Antibody Fv design against a Bacillota VOC domain-containing protein

Target, a VOC domain-containing protein from Bacillota: MISSFEGINLYTKDTAALAKFYAELLGVPVPFEGFGNYDGAKIGFDKGQPGLIIWNENKWGKHTTGVVNLVFSCSSLDETYEQLKARGLDCQPPATMEYGGKEMNFRDPDGNGITLLEGAYC

Starting Fv, heavy chain (HC) and light chain (LC), each numbered sequentially: VH: QVHLVQSGSELKKPGASVKVSCKASGYSLTGLAVKWVRQAPGQGLEWMGWINIYSGKPAYAQGFTGRFVFSLDTSVDTAFLEISSLKTEDTGIYYCATETLEYPDGKYGEPVLKEVWGRGTLVTVSS VL: QSVLTQPPSASGTPGQSVNISCSGSSSLNSKSFVYWYQQLPGTAPKLLIYRNNKRASGVPDRFSGSKSDTSASLAISGLRSEDEADYYCATFDTSLDEWLFGGGTKLTVL

This is the structural model for those sequences.
Amino acid sequence: MISSFEGINLYTKDTAALAKFYAELLGVPVPFEGFGNYDGAKIGFDKGQPGLIIWNENKWGKHTTGVVNLVFSCSSLDETYEQLKARGLDCQPPATMEYGGKEMNFRDPDGNGITLLEGAYC
Amino acid sequence: QVHLVQSGSELKKPGASVKVSCKASGYSLTGLAVKWVRQAPGQGLEWMGWINIYSGKPAYAQGFTGRFVFSLDTSVDTAFLEISSLKTEDTGIYYCATETLEYPDGKYGEPVLKEVWGRGTLVTVSS
Amino acid sequence: QSVLTQPPSASGTPGQSVNISCSGSSSLNSKSFVYWYQQLPGTAPKLLIYRNNKRASGVPDRFSGSKSDTSASLAISGLRSEDEADYYCATFDTSLDEWLFGGGTKLTVL
Repeated sequence: MISSFEGINLYTKDTAALAKFYAELLGVPVPFEGFGNYDGAKIGFDKGQPGLIIWNENKWGKHTTGVVNLVFSCSSLDETYEQLKARGLDCQPPATMEYGGKEMNFRDPDGNGITLLEGAYC
Repeated sequence: QVHLVQSGSELKKPGASVKVSCKASGYSLTGLAVKWVRQAPGQGLEWMGWINIYSGKPAYAQGFTGRFVFSLDTSVDTAFLEISSLKTEDTGIYYCATETLEYPDGKYGEPVLKEVWGRGTLVTVSS
Repeated sequence: QSVLTQPPSASGTPGQSVNISCSGSSSLNSKSFVYWYQQLPGTAPKLLIYRNNKRASGVPDRFSGSKSDTSASLAISGLRSEDEADYYCATFDTSLDEWLFGGGTKLTVL
């Protein structure tokens, strides 16, 4: 019986760099060190919640990126945008989309899509 | 803990070039960008621009779009500022800075911003 | 040219409080965030306050910030001789994609 969503695996050539990018972006520390030199690291907001799992592709296998776009929510997207822009994030300002939601979009260092959403989709 | 070590003072003549380095020590570069700030003698702080650590893409403030070049060599955790065709008004202290987050209340606590600044590089341009 | 206006100087005596103002009718609005820097003589700037009222890491709670739509204030309580420094307000202008610094305020502790 499937019971929960654990998270998303990201496979990368430089696990330390990618893990650090997401830790800085999300404002959370890396929860565990993994298997030395960031051969595996989990990043999340809470111990019991789904997270990003960053894996060394040279150890754990190379994976292709698909059509999956990572979506994170925040309470105030204008405030989050100012904070991240003031820290040097290369991104466009938030926009209200045709479906009515307010979001901003950019890419991680490996080219994976990221959306920051004000509120939730439903 | 990261420290930013900047290259030493430079004395140059007008028309020369200078390249200032900003090296992360203790560990790799932190934050999303390396910031550059100029301070002329007895004057305030002046934003020059920054370079994104992950893309290597520079952005320059208005007034710094010509003779000023930011670059990055992540293999040695070093950012560079190059100034060409130096003028006497380029005299000043050039600072680099990055930032990181600290977690004084543990990994589930609210993060706190920390900025890390180099000590500055004095560039003097005189004939 | 700075579009954030600060008084060129301020003074206080040890143990007292001082406020340093920052105004920008064209550069600050209800969506802007103000940052405060301290520069001790001969040293690099140090971030004190970010995003109006949040203290940077290691900054004691006697430093505090406040902001209204077009102005901001840095308050220093329990003034000490080591607080003698230049203080700068700053904001990130999202339309220009640039940081803007105020002209600075020289604080003297008598």

All structures and binding effects described here are computed predictions, not measurements.

1. If HC E99G and LC F33Y are built into the starting design, the target is predicted to find it a far looser partner. Originally, HC E99 in CDR-H3 forms a salt bridge with target R87, and LC F33 in CDR-L1 rests against target E79 and E82. The mutant cannot be placed reliably on the target. Glycine removes the charge that pairs with R87, a likely cause, though the tyrosine's added hydroxyl may also matter. Neither change is kept.

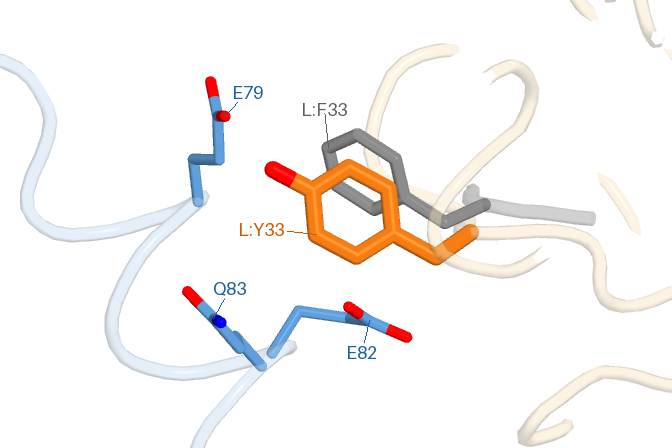
LC F33Y near target E79, E82 and Q83, with the mutant overlaid on the earlier design's pose, the old side chain gray, the new one orange and target residues blue. In every panel, a dashed line is a polar contact in that particular model; the text counts only contacts that most of the models share.

2. Per the model, binding after HC S55T and HC E99D moves upward. HC 55, in CDR-H2, has no lasting target contact as either serine or threonine. HC D99 keeps the packing and salt bridge with target R87, and the HC L29 backbone gains a hydrogen bond to target K20. The shorter acid may hold the arginine in a better position, but the two changes are not tested separately. This mutant becomes the working design.

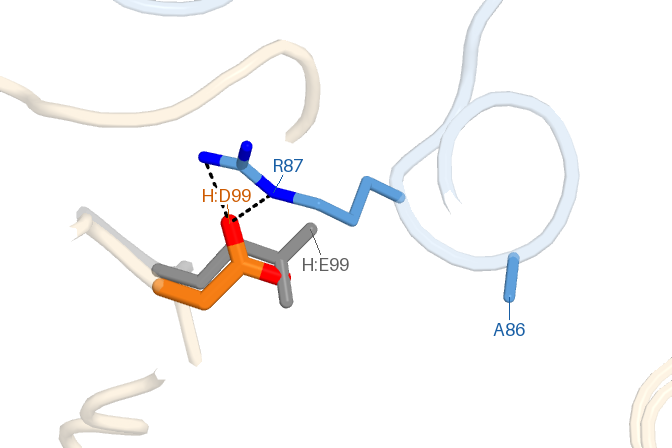
HC E99D beside target A86 and R87.

3. In our computational screen, HC L32I with LC R51S is predicted to leave binding about unchanged. HC L32 in CDR-H1 lies against target F21, R87 and L89, whereas isoleucine meets L25, G88 and L89. In CDR-L2, LC R51 hydrogen-bonds to target Q83, while serine leans on E79. Contacts are traded elsewhere too, and HC K57 loses its salt bridge with target D90. Gains and losses may cancel, and the working design stands.

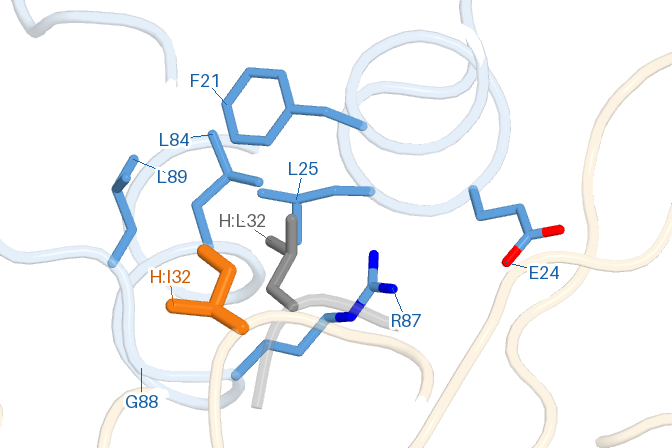
HC L32I among target F21, L25, R87, G88 and L89.

4. Here is what HC G31A and LC T94P are expected to do: lower affinity. HC G31 in CDR-H1 only grazes target E24 and R87, and alanine makes no consistent contact. Proline at LC 94, in CDR-L3, gives up the threonine's packing against target Y81. The HC L29 backbone bond to target K20 also disappears. Both changes restrict backbone freedom, so either could reshape its loop. Both are dropped.

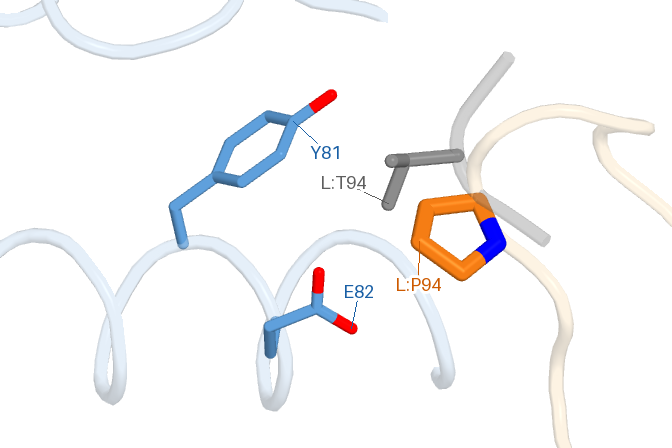
LC T94P near target Y81 and E82.

5. In this binder, HC K57R with HC D99Y sharply reduces predicted binding. The original side chains both form salt bridges, HC K57 in CDR-H2 with target D90 and HC D99 with target R87. No dependable complex emerges for the mutant. Arginine preserves the charge at HC 57, so suspicion falls on the bulky, neutral tyrosine. As in mutant 1, losing the acid at HC 99 accompanies a large drop, though again alongside another change. The working design is retained.

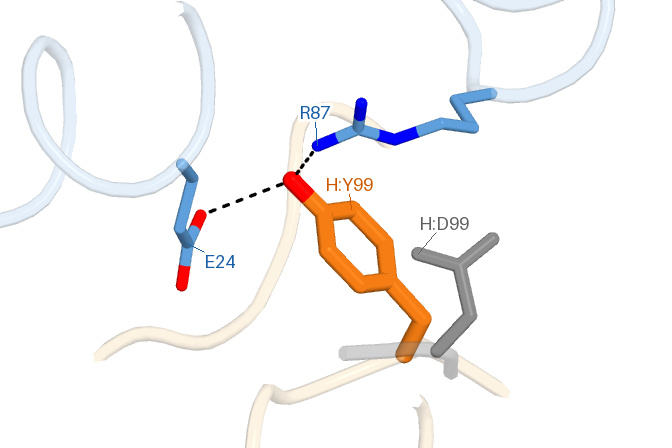
HC D99Y with target E24 and R87.

6. With HC Y54Q and HC L101R engineered in, the target is predicted to find the Fv a much looser partner. HC Y54 in CDR-H2 covers the nonpolar target residues F21 and P109, and HC L101 in CDR-H3 lies against target G27 and R87. The mutant's binding position is too uncertain to read contacts from. Glutamine removes an aromatic surface, and arginine could repel target R87, so either may be responsible. Neither goes forward.

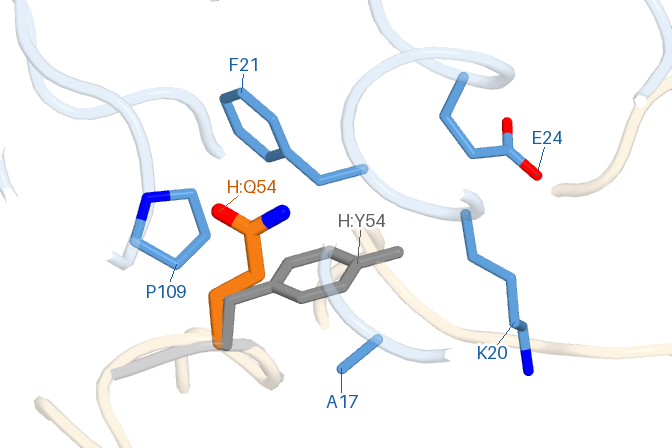
HC Y54Q near target K20, F21 and P109, with the mutant overlaid on the earlier design's pose.

7. Modelled binding after HC G31H and HC W50Q moves steeply downward. HC W50 in CDR-H2 spreads over target A86, R87 and G88, where a helix ends, but glutamine merely brushes G88. Histidine at HC 31 makes only glancing contact with target K20 and E24. New hydrogen bonds from HC K35 and HC T100 evidently do not compensate. Loss of the broad tryptophan ring is a plausible cause, as is added bulk at HC 31. The mutant is set aside.

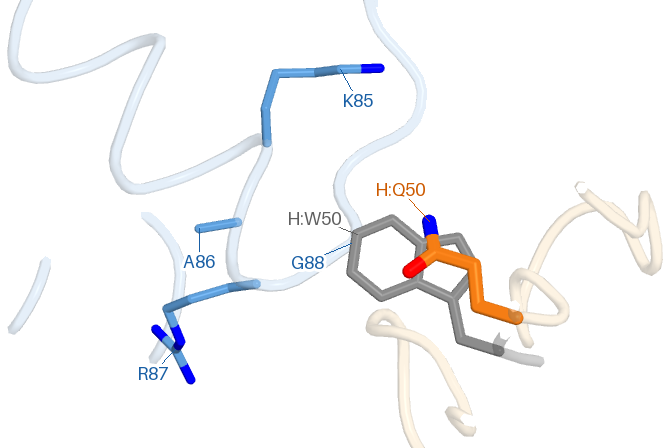
HC W50Q facing target A86, R87 and G88.

8. In the screen, LC F92N is predicted to weaken binding greatly. LC F92 in CDR-L3 sits against target K85 and A86, and with asparagine there the model finds no reliable arrangement of the complex. This single change shows that the position matters. A small polar amide probably cannot replace a ring that covers the alanine methyl group and the lysine's hydrocarbon stem. Phenylalanine stays.

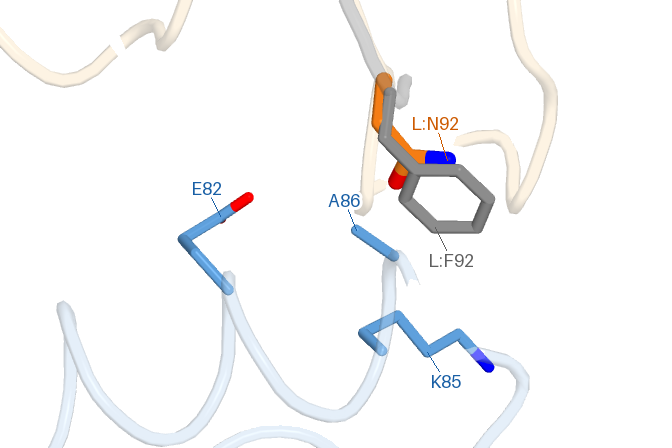
LC F92N beside target E82, K85 and A86.

9. What LC T94V is expected to do is keep affinity roughly unchanged. Valine has nearly the shape of threonine and rests against target Y81 just as it does. In this setting the contact appears to depend on shape more than on the hydroxyl. The working design keeps threonine.

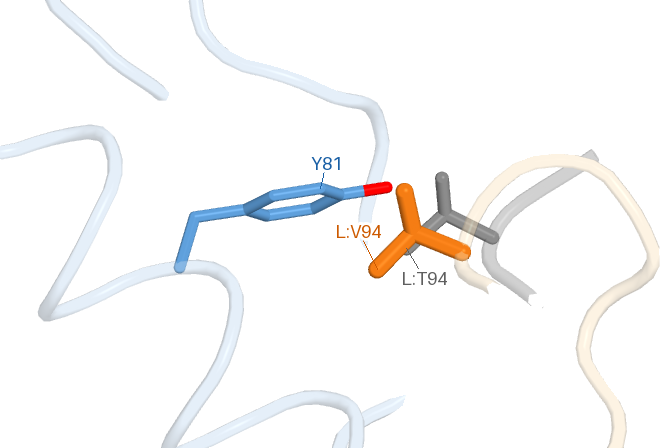
LC T94V next to target Y81.

10. In this binder, HC G31S reduces predicted binding. Serine loses the glycine's faint contact with target E24 and R87. HC L32 shifts from target F21 to L25, and the HC L29 backbone bond to target K20 is lost, as it is with alanine and histidine. Even a small side chain at HC 31 seems to disturb how CDR-H1 sits, which may also explain part of mutants 4 and 7. Glycine is retained.

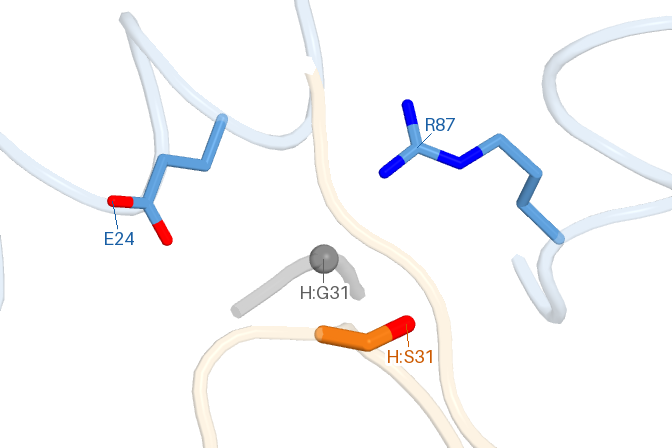
HC G31S near target E24 and R87.

11. If LC R51N is introduced, the target is predicted to find the Fv a tighter partner. Asparagine still packs against target Q83 but lacks the arginine's hydrogen bond. The gains are in neighboring loops: LC K31 reaches target D78, LC F33 adds Q83, and LC T94 hydrogen-bonds to E82. A compact side chain may let the LC settle closer to this helix, although the still smaller serine brought no net gain when paired with HC L32I. This is the new working design.

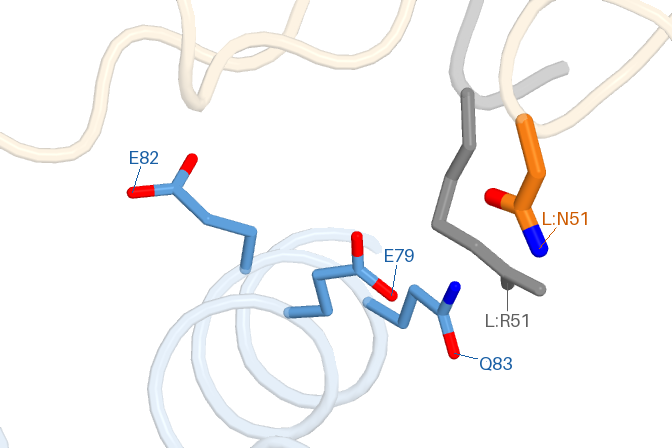
LC R51N with target E79, E82 and Q83.

12. Per the model, binding after HC Y54I and LC N51R moves far downward. Isoleucine still touches target F21 and P109, but cannot make the hydrogen bond that HC Y54 forms with the F21 backbone in the working design. LC R51 regains its bond to target Q83, while HC L32 slips off target F21. Undoing the previous improvement probably accounts for part of the drop, and losing the tyrosine may add to it. Both changes are discarded.

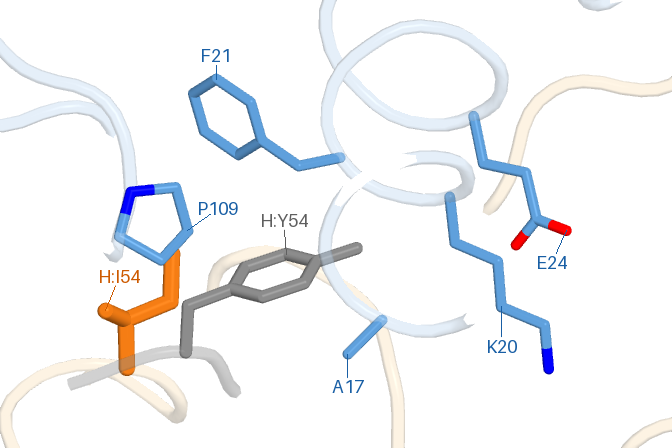
HC Y54I against target F21 and P109.

13. Our screen predicts that HC G31D with LC D97E weakens binding severely. In CDR-L3, glutamate preserves the salt bridge from LC 97 to target K85. Aspartate at HC 31, however, puts a negative charge close to target E24, and HC L32 loses target F21 and R87. Charge repulsion on top of the disturbance seen with other replacements of this glycine is the likelier explanation, though a cost from LC D97E is not excluded. The working design remains as it is.

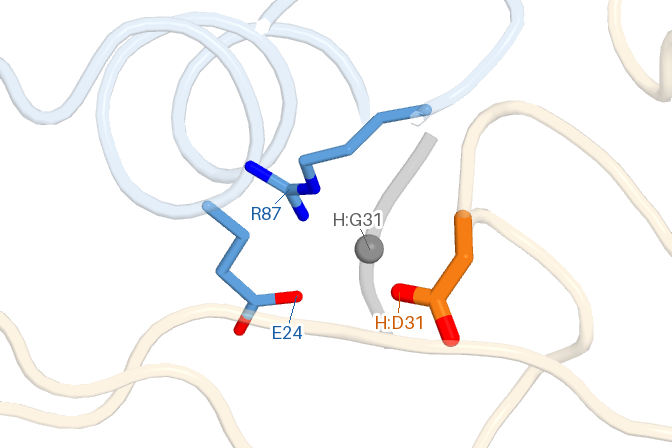
HC G31D beside target E24 and R87.

14. Here is the expected effect of HC L29Q and HC L32F: they raise affinity. HC F32 keeps the leucine's contacts with target F21, R87, G88 and L89, and extends to E24, L25 and L84. HC Q29 has no persistent contact and loses the backbone bond to target K20, so that bond appears dispensable. HC T100 now hydrogen-bonds to target K20, HC N52 to the G88 backbone, and the HC L101 backbone to E24. The larger ring probably fills the space between the two target helices better, but its effect is not isolated. Both changes are kept.

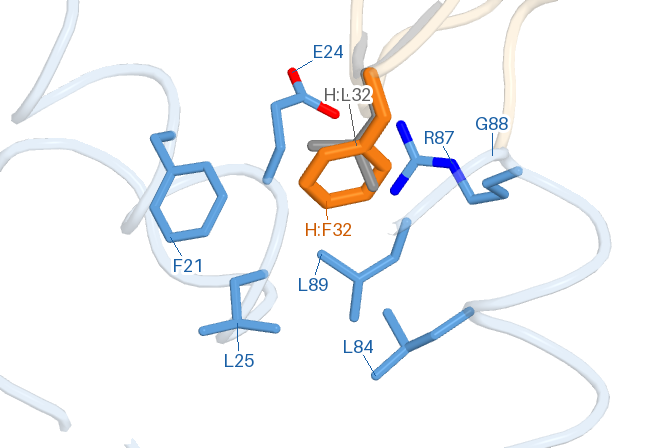
HC L32F among target F21, E24, L25, L84, R87, G88 and L89.

Mutant 14 is the best design overall, carrying HC L29Q, L32F, S55T and E99D with LC R51N. It is predicted to bind far better than the starting design, and its modelled interface has moderate confidence.

Final sequence: VH: QVHLVQSGSELKKPGASVKVSCKASGYSQTGFAVKWVRQAPGQGLEWMGWINIYTGKPAYAQGFTGRFVFSLDTSVDTAFLEISSLKTEDTGIYYCATDTLEYPDGKYGEPVLKEVWGRGTLVTVSS VL: QSVLTQPPSASGTPGQSVNISCSGSSSLNSKSFVYWYQQLPGTAPKLLIYNNNKRASGVPDRFSGSKSDTSASLAISGLRSEDEADYYCATFDTSLDEWLFGGGTKLTVL

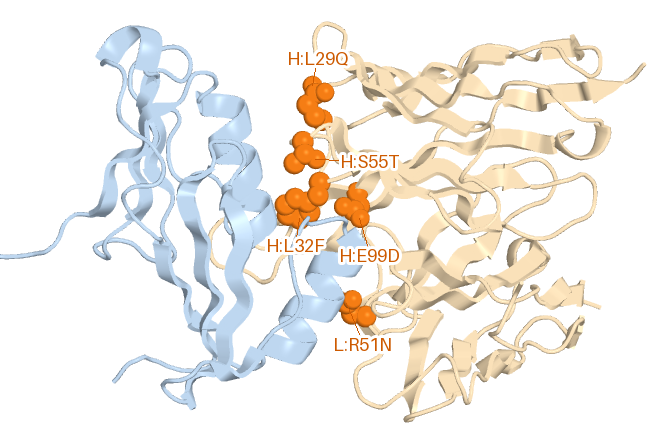
The whole final complex, with the target pale blue, the binder pale orange and side chains that differ from the start as orange spheres.

For this target, the predictions favor aromatic side chains over its nonpolar surfaces: HC F32 between the helices bearing target F21 and L84, HC W50 on A86 to G88, HC Y54 on F21 and P109, and LC F92 on K85 and A86. Of these, only LC F92 is tested alone. HC Y103 extends the interface along the target loop from G27 to P29. The predictions also favor acids opposite the target's basic residues, with HC D99 at R87 and LC D97 at K85, along with asparagine over arginine at LC 51, facing Q83, and a small branched residue at LC 94, facing Y81. They argue against removing the acid at HC 99, replacing the interface rings with smaller side chains, or giving HC G31 a side chain, particularly an acidic one near target E24.